Side-chain swaps in a minibinder against a DinB superfamily protein

A loop proline, surrounded by four aromatic side chains of the starting binder, was the most distinctive residue of the site on the target, a DinB superfamily protein from Fodinibius. The site also took in a histidine-rich helical surface and a second loop.

Target sequence, possibly one domain of the protein: MNPLTQDFRSLYKRDLDRLIDNLQSTSDEQLWKSPEGISNSCGVLAQHIVDNLEHYINHGIGQTDYVRQRDREFTDTHRSKEKLISDIEQLKETLSAVFNAIEDNQLTQDFPVDIPFEASNHKFLLHLYGHLNYHLGQLNYLHRMLAAG

Starting minibinder, 74 residues: SKKRKWTIEEFVDWMLDEYQINVDNLDEYIEENRDIFYPDFEGWAKTLTSDPEEIEAIMAEAKRQLIAEYEKRQ

Computed backbone of the complex, before any changes:
Amino acid sequence: MNPLTQDFRSLYKRDLDRLIDNLQSTSDEQLWKSPEGISNSCGVLAQHIVDNLEHYINHGIGQTDYVRQRDREFTDTHRSKEKLISDIEQLKETLSAVFNAIEDNQLTQDFPVDIPFEASNHKFLLHLYGHLNYHLGQLNYLHRMLAAG
Amino acid sequence: SKKRKWTIEEFVDWMLDEYQINVDNLDEYIEENRDIFYPDFEGWAKTLTSDPEEIEAIMAEAKRQLIAEYEKRQ
């Protein structure tokens, strides 16, 4: 495995663990709560992260049959904290398997899912890593706002 | 390759859905976070044209329509 693919695997795993840590410190009552002036909750953001990575990495690169349900991603608030953490733990394992299977020549090939700009696999993996951390920042801020209440 | 060209409406919808923005003033937020937004504006604009002046105009319109759609959804 080349260093770039190893770094993707390591960093995605590390930062999904940070997502789990944030959720573990979020109470069941706060999980789906949106503070005044905020349209999202910690649960919705976590669902969005999971569905985003399932769609682009597992389905796109890993060729699973995952179908993204965007409407439910933002509206389904019935998942328990334990179920959501379990989904993220499973995502960590499936992403690791995808990264383990990437051949070096695949990294420079065009990303296989329809996206609004041109990107190779490695370019869009960097984009998705940035997207993950953008949402972790939102989650951390939202968690702190709810805790301060 | 023969990538489909996205409309500005599709691109704006994609941006709002992917970033899940929660701010009072999106114009200020975009300008405070240019390193997040402007590469995406430019990346999409470059799928439409290679002319630098046209790219700048399309990026400005993408920002304007992103803000307008954000405010509509609020």
């Amino acid at each position: 495995m080349n260093p770039l693919t190893q770094d993707f695997r390591s960093l995605y795993k590390r930062d999904l663990d940070r997502l789990i840590d944030n959720l573990q410190s979020t109470s069941d009552e706060q999980l789906w709560k949106s503070p005044e002036g905020i349209s999202n909750s910690c649960g919705v953001l976590a669902q969005h992260i999971v569905d985003n990575l399932e769609h682009y990495i597992n389905h796109g690169i890993g060729q699973t049959d995952y179908v993204r349900q965007r409407d439910r991603e933002f509206t389904d608030t019935h998942r328990s904290k334990e179920k959501l953490i379990s989904d993220i733990e499973q995502l960590k394992e499936t992403l690791s398997a995808v990264f383990n299977a990437i051949e070096d020549n695949q990294l420079t090939q065009d990303f296989p899912v329809d996206i609004p700009f041109e990107a190779s696999n490695h370019k869009f993996l960097l984009h998705l890593y940035g997207h993950l951390n953008y949402h972790l920042g939102q989650l951390n801020y939202l968690h702190r706002m709810l805790a301060a209440g | 390759s023969k990538k489909r060209k996205w409309t500005i409406e599709e691109f704006v919808d994609w941006m709002l859905d992917e970033y899940q923005i929660n701010v009072d003033n999106l114009d200020e937020y975009i300008e405070e976070n240019r390193d997040i937004f402007y590469p995406d504006f430019e990346g999409w604009a470059k799928t439409l044209t290679s002319d630098p002046e046209e790219i700048e105009a399309i990026m400005a319109e993408a920002k304007r329509q992103l803000i307008a759609e954000y405010e509509k959804r609020q």

The binder's Trp6, Phe11, Trp14 and Trp44 met that proline, Pro116, while the backbone of its Glu18 hydrogen-bonded to target His48, His131 and His135. All structures and outcomes below were computed by structure prediction, and none was confirmed by experiment. Each variant was made from the best design so far and compared with it.

(1) W6Y with W14F gave a far poorer predicted binder. In the binder's opening loop, Tyr6 still lay against target Asp114, Ile115 and Pro116, but Phe14 in helix 1 lacked the ring NH needed to hydrogen-bond to target Tyr56. Binder Glu18 also lost its salt bridges to target Arg68 and Arg70. Either swap could have been responsible.

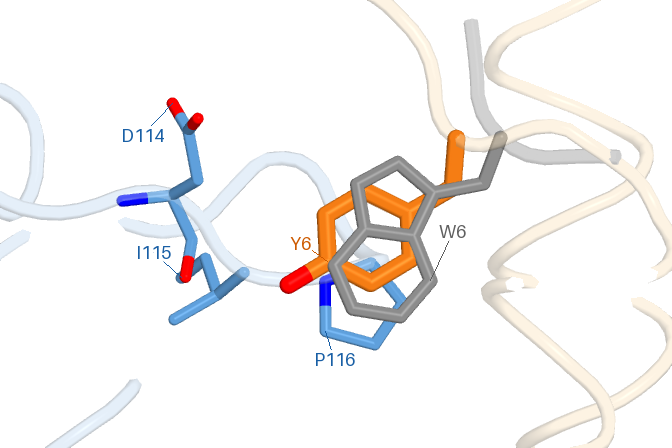
W6Y beside target Asp114, Ile115 and Pro116, with the old side chain gray, the new one orange and target residues blue. Dashes in these pictures mark polar contacts in a single prediction; the text goes by what most predictions agree on, which may be fewer bonds.

(2) K3R with N22P ranked higher, and both swaps were carried forward. Lys3 in the binder's opening loop had only grazed the target, whereas Arg3 hydrogen-bonded to the backbone of target Phe111, Val113 and Ala119, as suits a guanidinium group with several donors. In the loop after helix 1, Pro22 gave up the packing of Asn22 against target Ile38, while the neighboring Ile21 backbone gained a bond to target Ser39. The two contributions could not be separated.

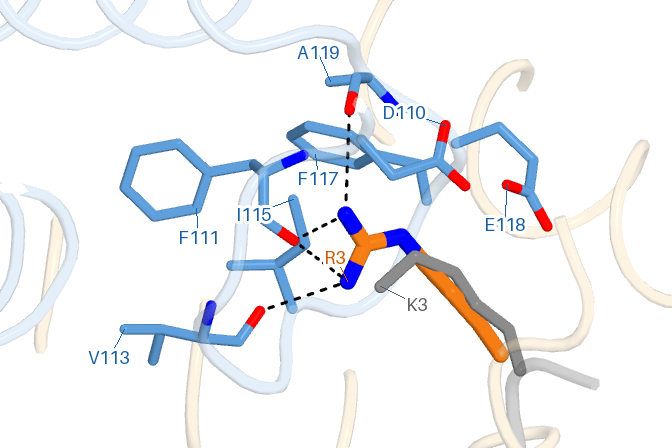
K3R with the target loop residues, including Phe111, Val113 and Ala119.

(3) E18H with W44F left the ranking about the same and was not kept. His18, in binder helix 1, exchanged the glutamate's polar contacts with target Asn52 and Arg68 for packing against His127 and His131. In helix 3, the smaller Phe44 hardly reached target Pro116. A gain may have offset a loss, or both swaps may have mattered little.

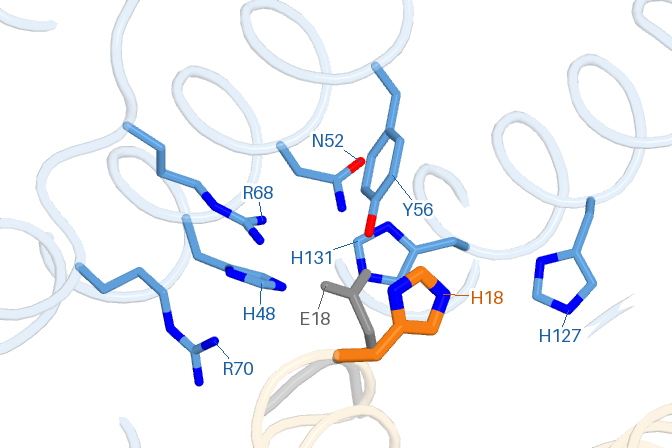
E18H among target Asn52, Arg68, His127 and His131.

(4) D17R made no appreciable difference to predicted binding and was set aside. Asp17 in binder helix 1 had formed a salt bridge with target Arg70, and Arg17 still rested against that residue despite their like charges. The salt bridge therefore seemed to contribute little.

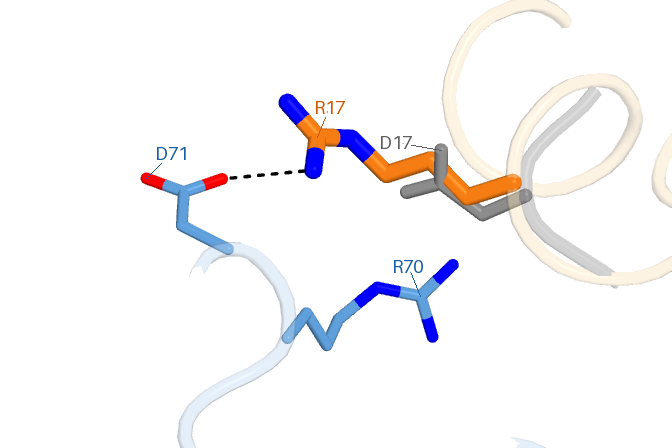
D17R near target Arg70 and Asp71.

(5) E18H with D40I ranked level with the best design so far, which stayed in place. Binder His18 again lay against target His127 and His131, this time with hydrogen bonds to Asn52 and His127. In helix 3, Ile40 packed against target Phe117, which Asp40 had only brushed, but binder Thr47 lost its contact with that ring. One nonpolar contact may simply have replaced another.

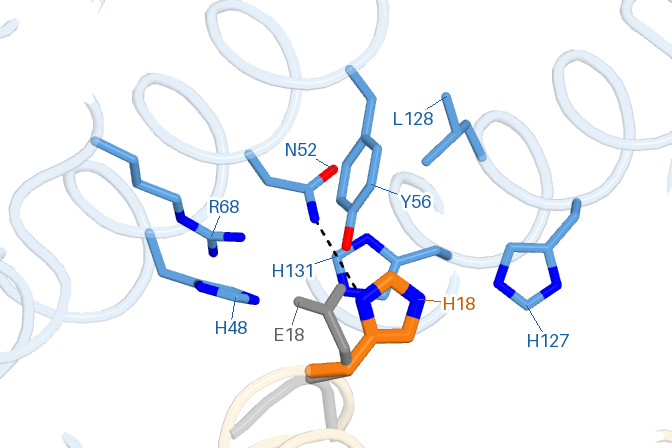
E18H with target Asn52, His127, Leu128 and His131.

(6) W6R was predicted to destabilize the complex greatly. Binder Arg6 formed a salt bridge with target Asp114 and still touched Ile115 and Pro116, but the hydrogen bond to the Ile115 backbone disappeared, as did the packing of binder Arg3. A charge pair was apparently no substitute for a broad, rigid indole lying along this loop.

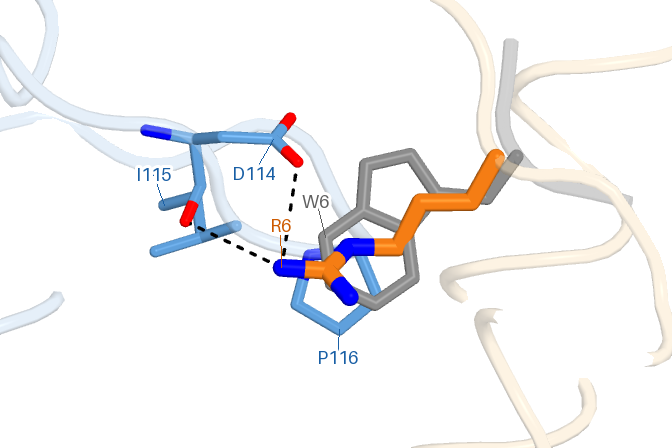
W6R beside target Asp114, Ile115 and Pro116.

(7) R4W with I36R was far inferior by the score. Trp4, in the binder's opening loop, touched target Asp114 but could not keep the arginine's salt bridge. In helix 3, Ile36 had rested against target Tyr134, whereas Arg36 found no lasting partner. Binder Arg3 and Trp6 also lost contacts, and the cost could not be assigned to one swap.

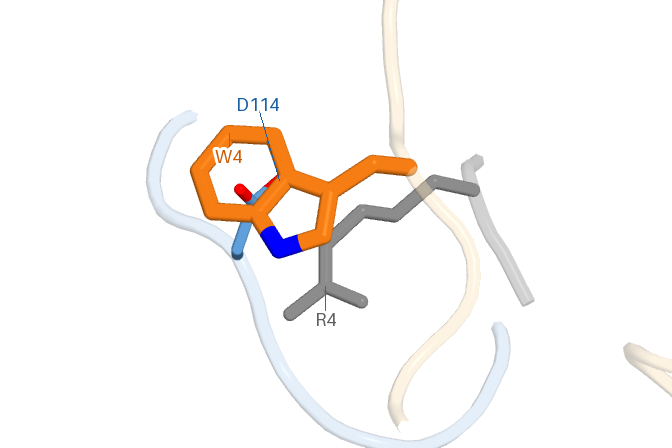
R4W next to target Asp114.

(8) P22E was neither a better nor a poorer predicted binder, so proline stayed. Glu22 hydrogen-bonded to target Ser39 and Asn40, which Pro22 had scarcely touched, but the backbone bonds from binder Gln20 and Ile21 to those residues were lost. The binder loop seemed to have traded one set of polar contacts for an equivalent one.

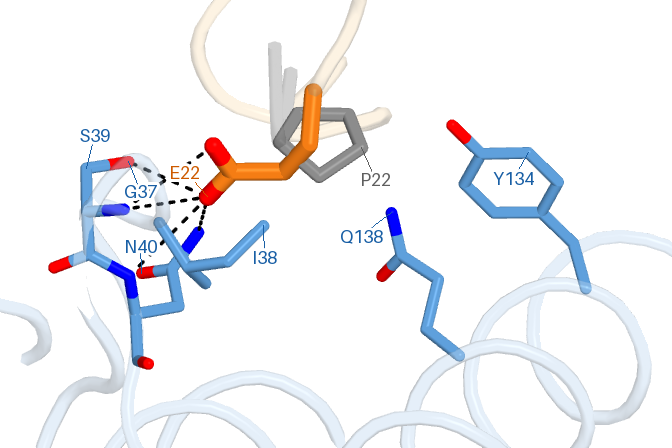
P22E near target Ile38, Ser39 and Asn40.

(9) E18H with D24A was predicted to improve binding, and this variant became the best design so far. Binder His18 kept the backbone bonds to the three target histidines and packed against His127 and His131, while binder Asp40 gained a hydrogen bond to His127. Loop position 24 had no persistent target contact before or after. Because E18H had brought no gain in two other pairings, either D24A helped indirectly or the earlier partners had masked a benefit.

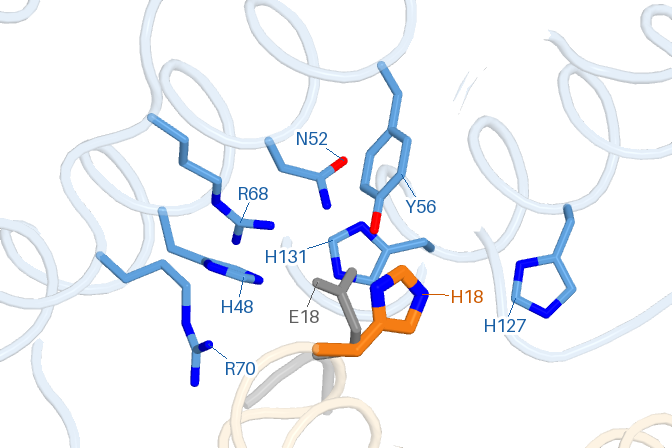
E18H among target His48, Arg68, His127 and His131.

(10) I21F ranked lower. This binder loop residue bonded to target Ser39 through its backbone with either side chain, so the contacts did not explain the result.

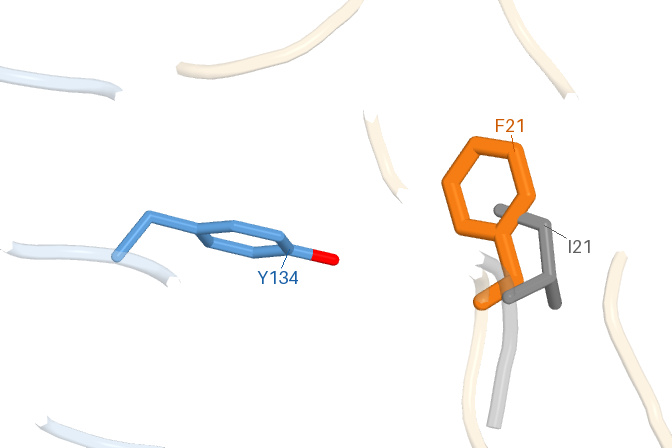
I21F with target Tyr134.

(11) D17Y with H18N left predicted binding essentially unchanged and was not adopted. Binder Tyr17 replaced salt bridges to target Arg68 and Arg70 with broad packing and hydrogen bonds to Arg68 and Glu73. Binder Asn18 kept the backbone bonds and hydrogen-bonded to target His131, but lost the ring packing against His127 and His131. The two effects may have cancelled.

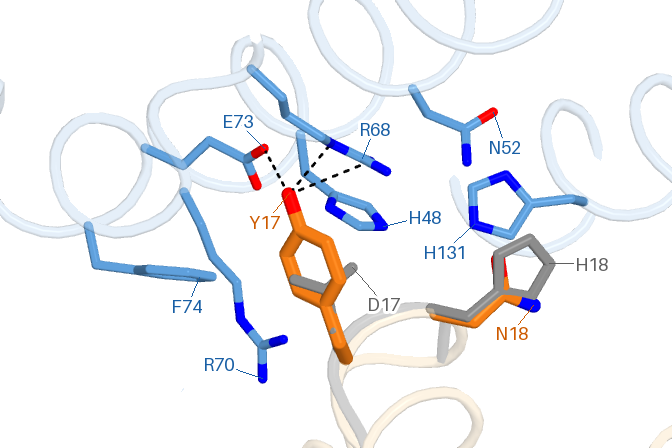
D17Y and H18N with target His48, Arg68, Arg70, Glu73, Phe74 and His131.

(12) R4M with Y70N was predicted to impair binding. The uncharged Met4 lost the salt bridge to target Asp114, and adjacent Arg3 lost its bonds to the backbone of target Phe111 and Val113. Binder position 70, in helix 4, made no sustained target contact in either form, although an indirect effect remained possible.

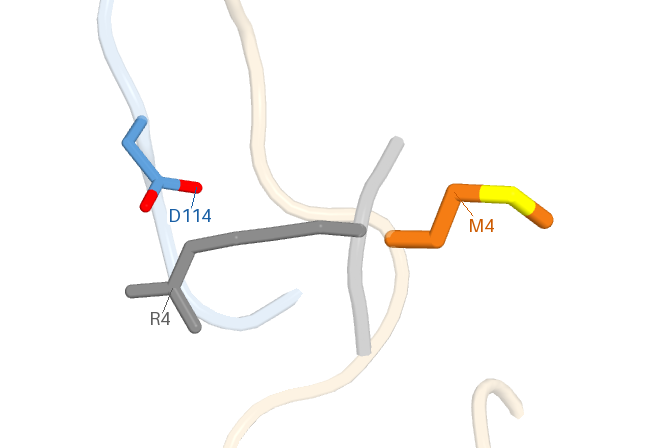
R4M next to target Asp114.

(13) E32A was equivalent by the score and was not retained. Neither side chain at this position in binder helix 2 engaged the target consistently. A hydrogen bond appeared between binder Tyr29 and target Gln138 without evident benefit.

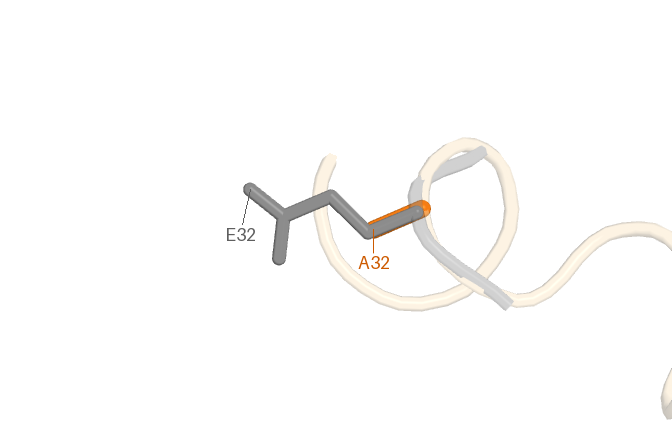
E32A, with no target residue close enough to be drawn.

(14) R3K with Y19R ranked far lower. Binder Lys3 paired with target Asp114 and bonded to the Ile115 backbone, but lost the arginine's bonds to Phe111 and Val113. In helix 1, Arg19 kept a backbone bond to target Tyr134 but not the tyrosine's packing against it. Both the lost guanidinium and the lost aromatic ring were plausible causes.

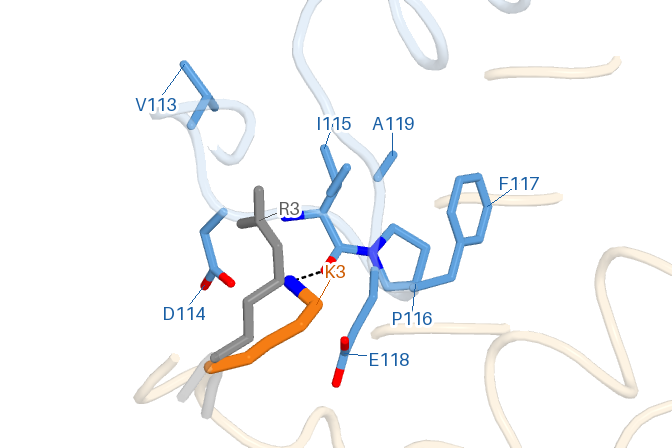
R3K along the target loop from Val113 to Ala119.

(15) D17E with Y70D produced a poorer predicted binder. Despite its unchanged charge, binder Glu17 lost the salt bridges to target Arg68 and Arg70 and the packing against Phe74. Binder position 70 again had no lasting target contact. Since position 17 had tolerated arginine, and both variants lacking Tyr70 ranked lower, that tyrosine may have supported the binder's fold, though no variant isolated it.

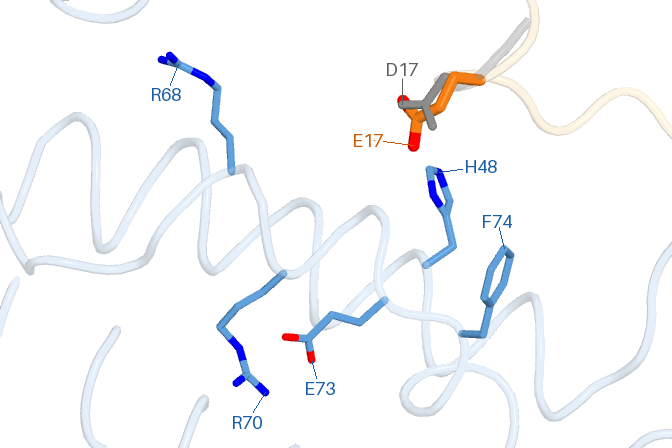
D17E near target His48, Arg68, Arg70, Glu73 and Phe74.

(16) H18Y was predicted to stabilize the complex and was carried forward. Binder Tyr18 preserved the backbone bonds and the packing against target His127 and His131, reached further to Tyr56 and Leu128, and hydrogen-bonded to His127. The larger ring probably filled this largely aromatic pocket more completely, outweighing the loss of salt bridges from binder Asp13 and Asp17.

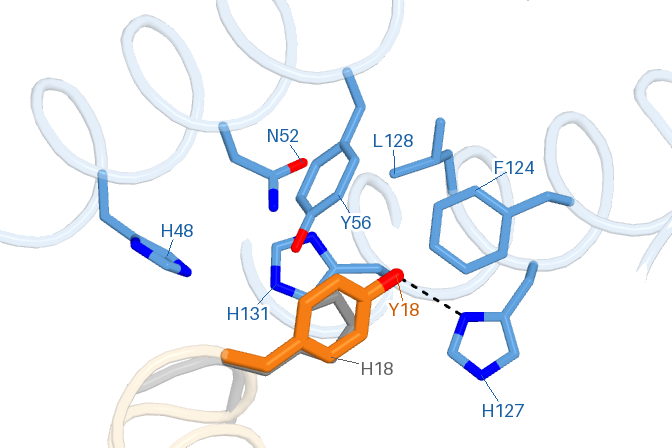
H18Y among target Tyr56, His127, Leu128 and His131.

(17) D40I was predicted to impair binding severely. By this stage binder Asp40 packed against target Phe117 and His127 and hydrogen-bonded to the latter, whereas the nonpolar Ile40 made only glancing contact with either. Binder Trp6 and Pro22 also lost hydrogen bonds. The same swap had been tolerated alongside E18H in variant 5, so its cost seemed to depend on the surroundings, perhaps on Tyr18 and Asp40 now sharing target His127.

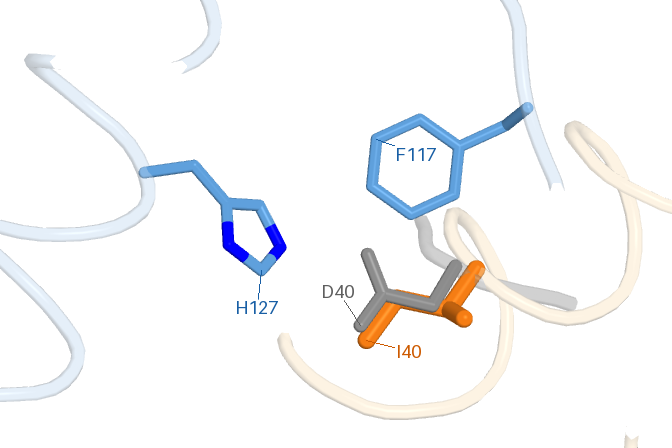
D40I beside target Phe117 and His127.

The best design overall was variant 16, which carried K3R, E18Y (by way of histidine), N22P and D24A. It ranked far higher than the starting design, and its interface was predicted with confidence.

Final sequence: SKRRKWTIEEFVDWMLDYYQIPVANLDEYIEENRDIFYPDFEGWAKTLTSDPEEIEAIMAEAKRQLIAEYEKRQ

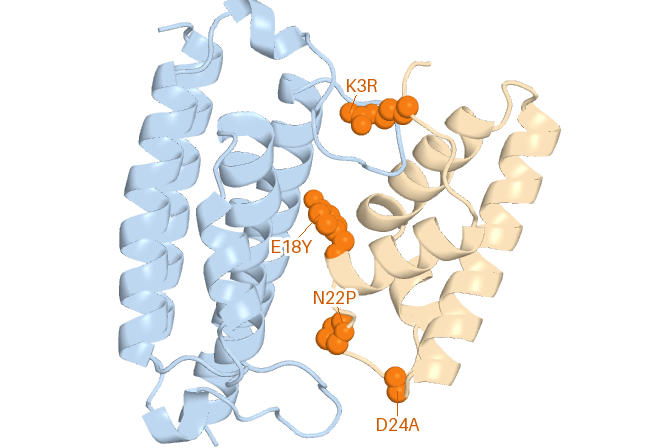
The final complex, with the target pale blue, the binder pale orange and the side chains that differ from the start as orange spheres.

Along the target's Pro116 loop, the predictions favored a binder with arginine at position 3 to bond to the backbone, arginine at 4 to pair with Asp114, and tryptophan at 6, accompanied by aromatic Phe11, Trp14 and Trp44. On the helical surface they favored tyrosine at binder position 18, with its backbone held by the target histidines, and alongside it aspartate at 40 to bond to target His127. Binder Tyr19 and Ile36 supplied nonpolar packing against target Tyr134, while positions 20 to 22 held target Ser39 and Asn40 through backbone bonds. Binder positions 17, 22 and 32 accepted quite different side chains.

The predictions argued directly against W6R, I21F and, with Tyr18 present, D40I. On the weaker evidence of paired swaps, they also discouraged replacing the binder's Arg3, Arg4, Trp14, Tyr19, Ile36 or Tyr70. Overall, they favored well-fitted aromatic rings and hydrogen bonds to the target's loop backbone over additional salt bridges.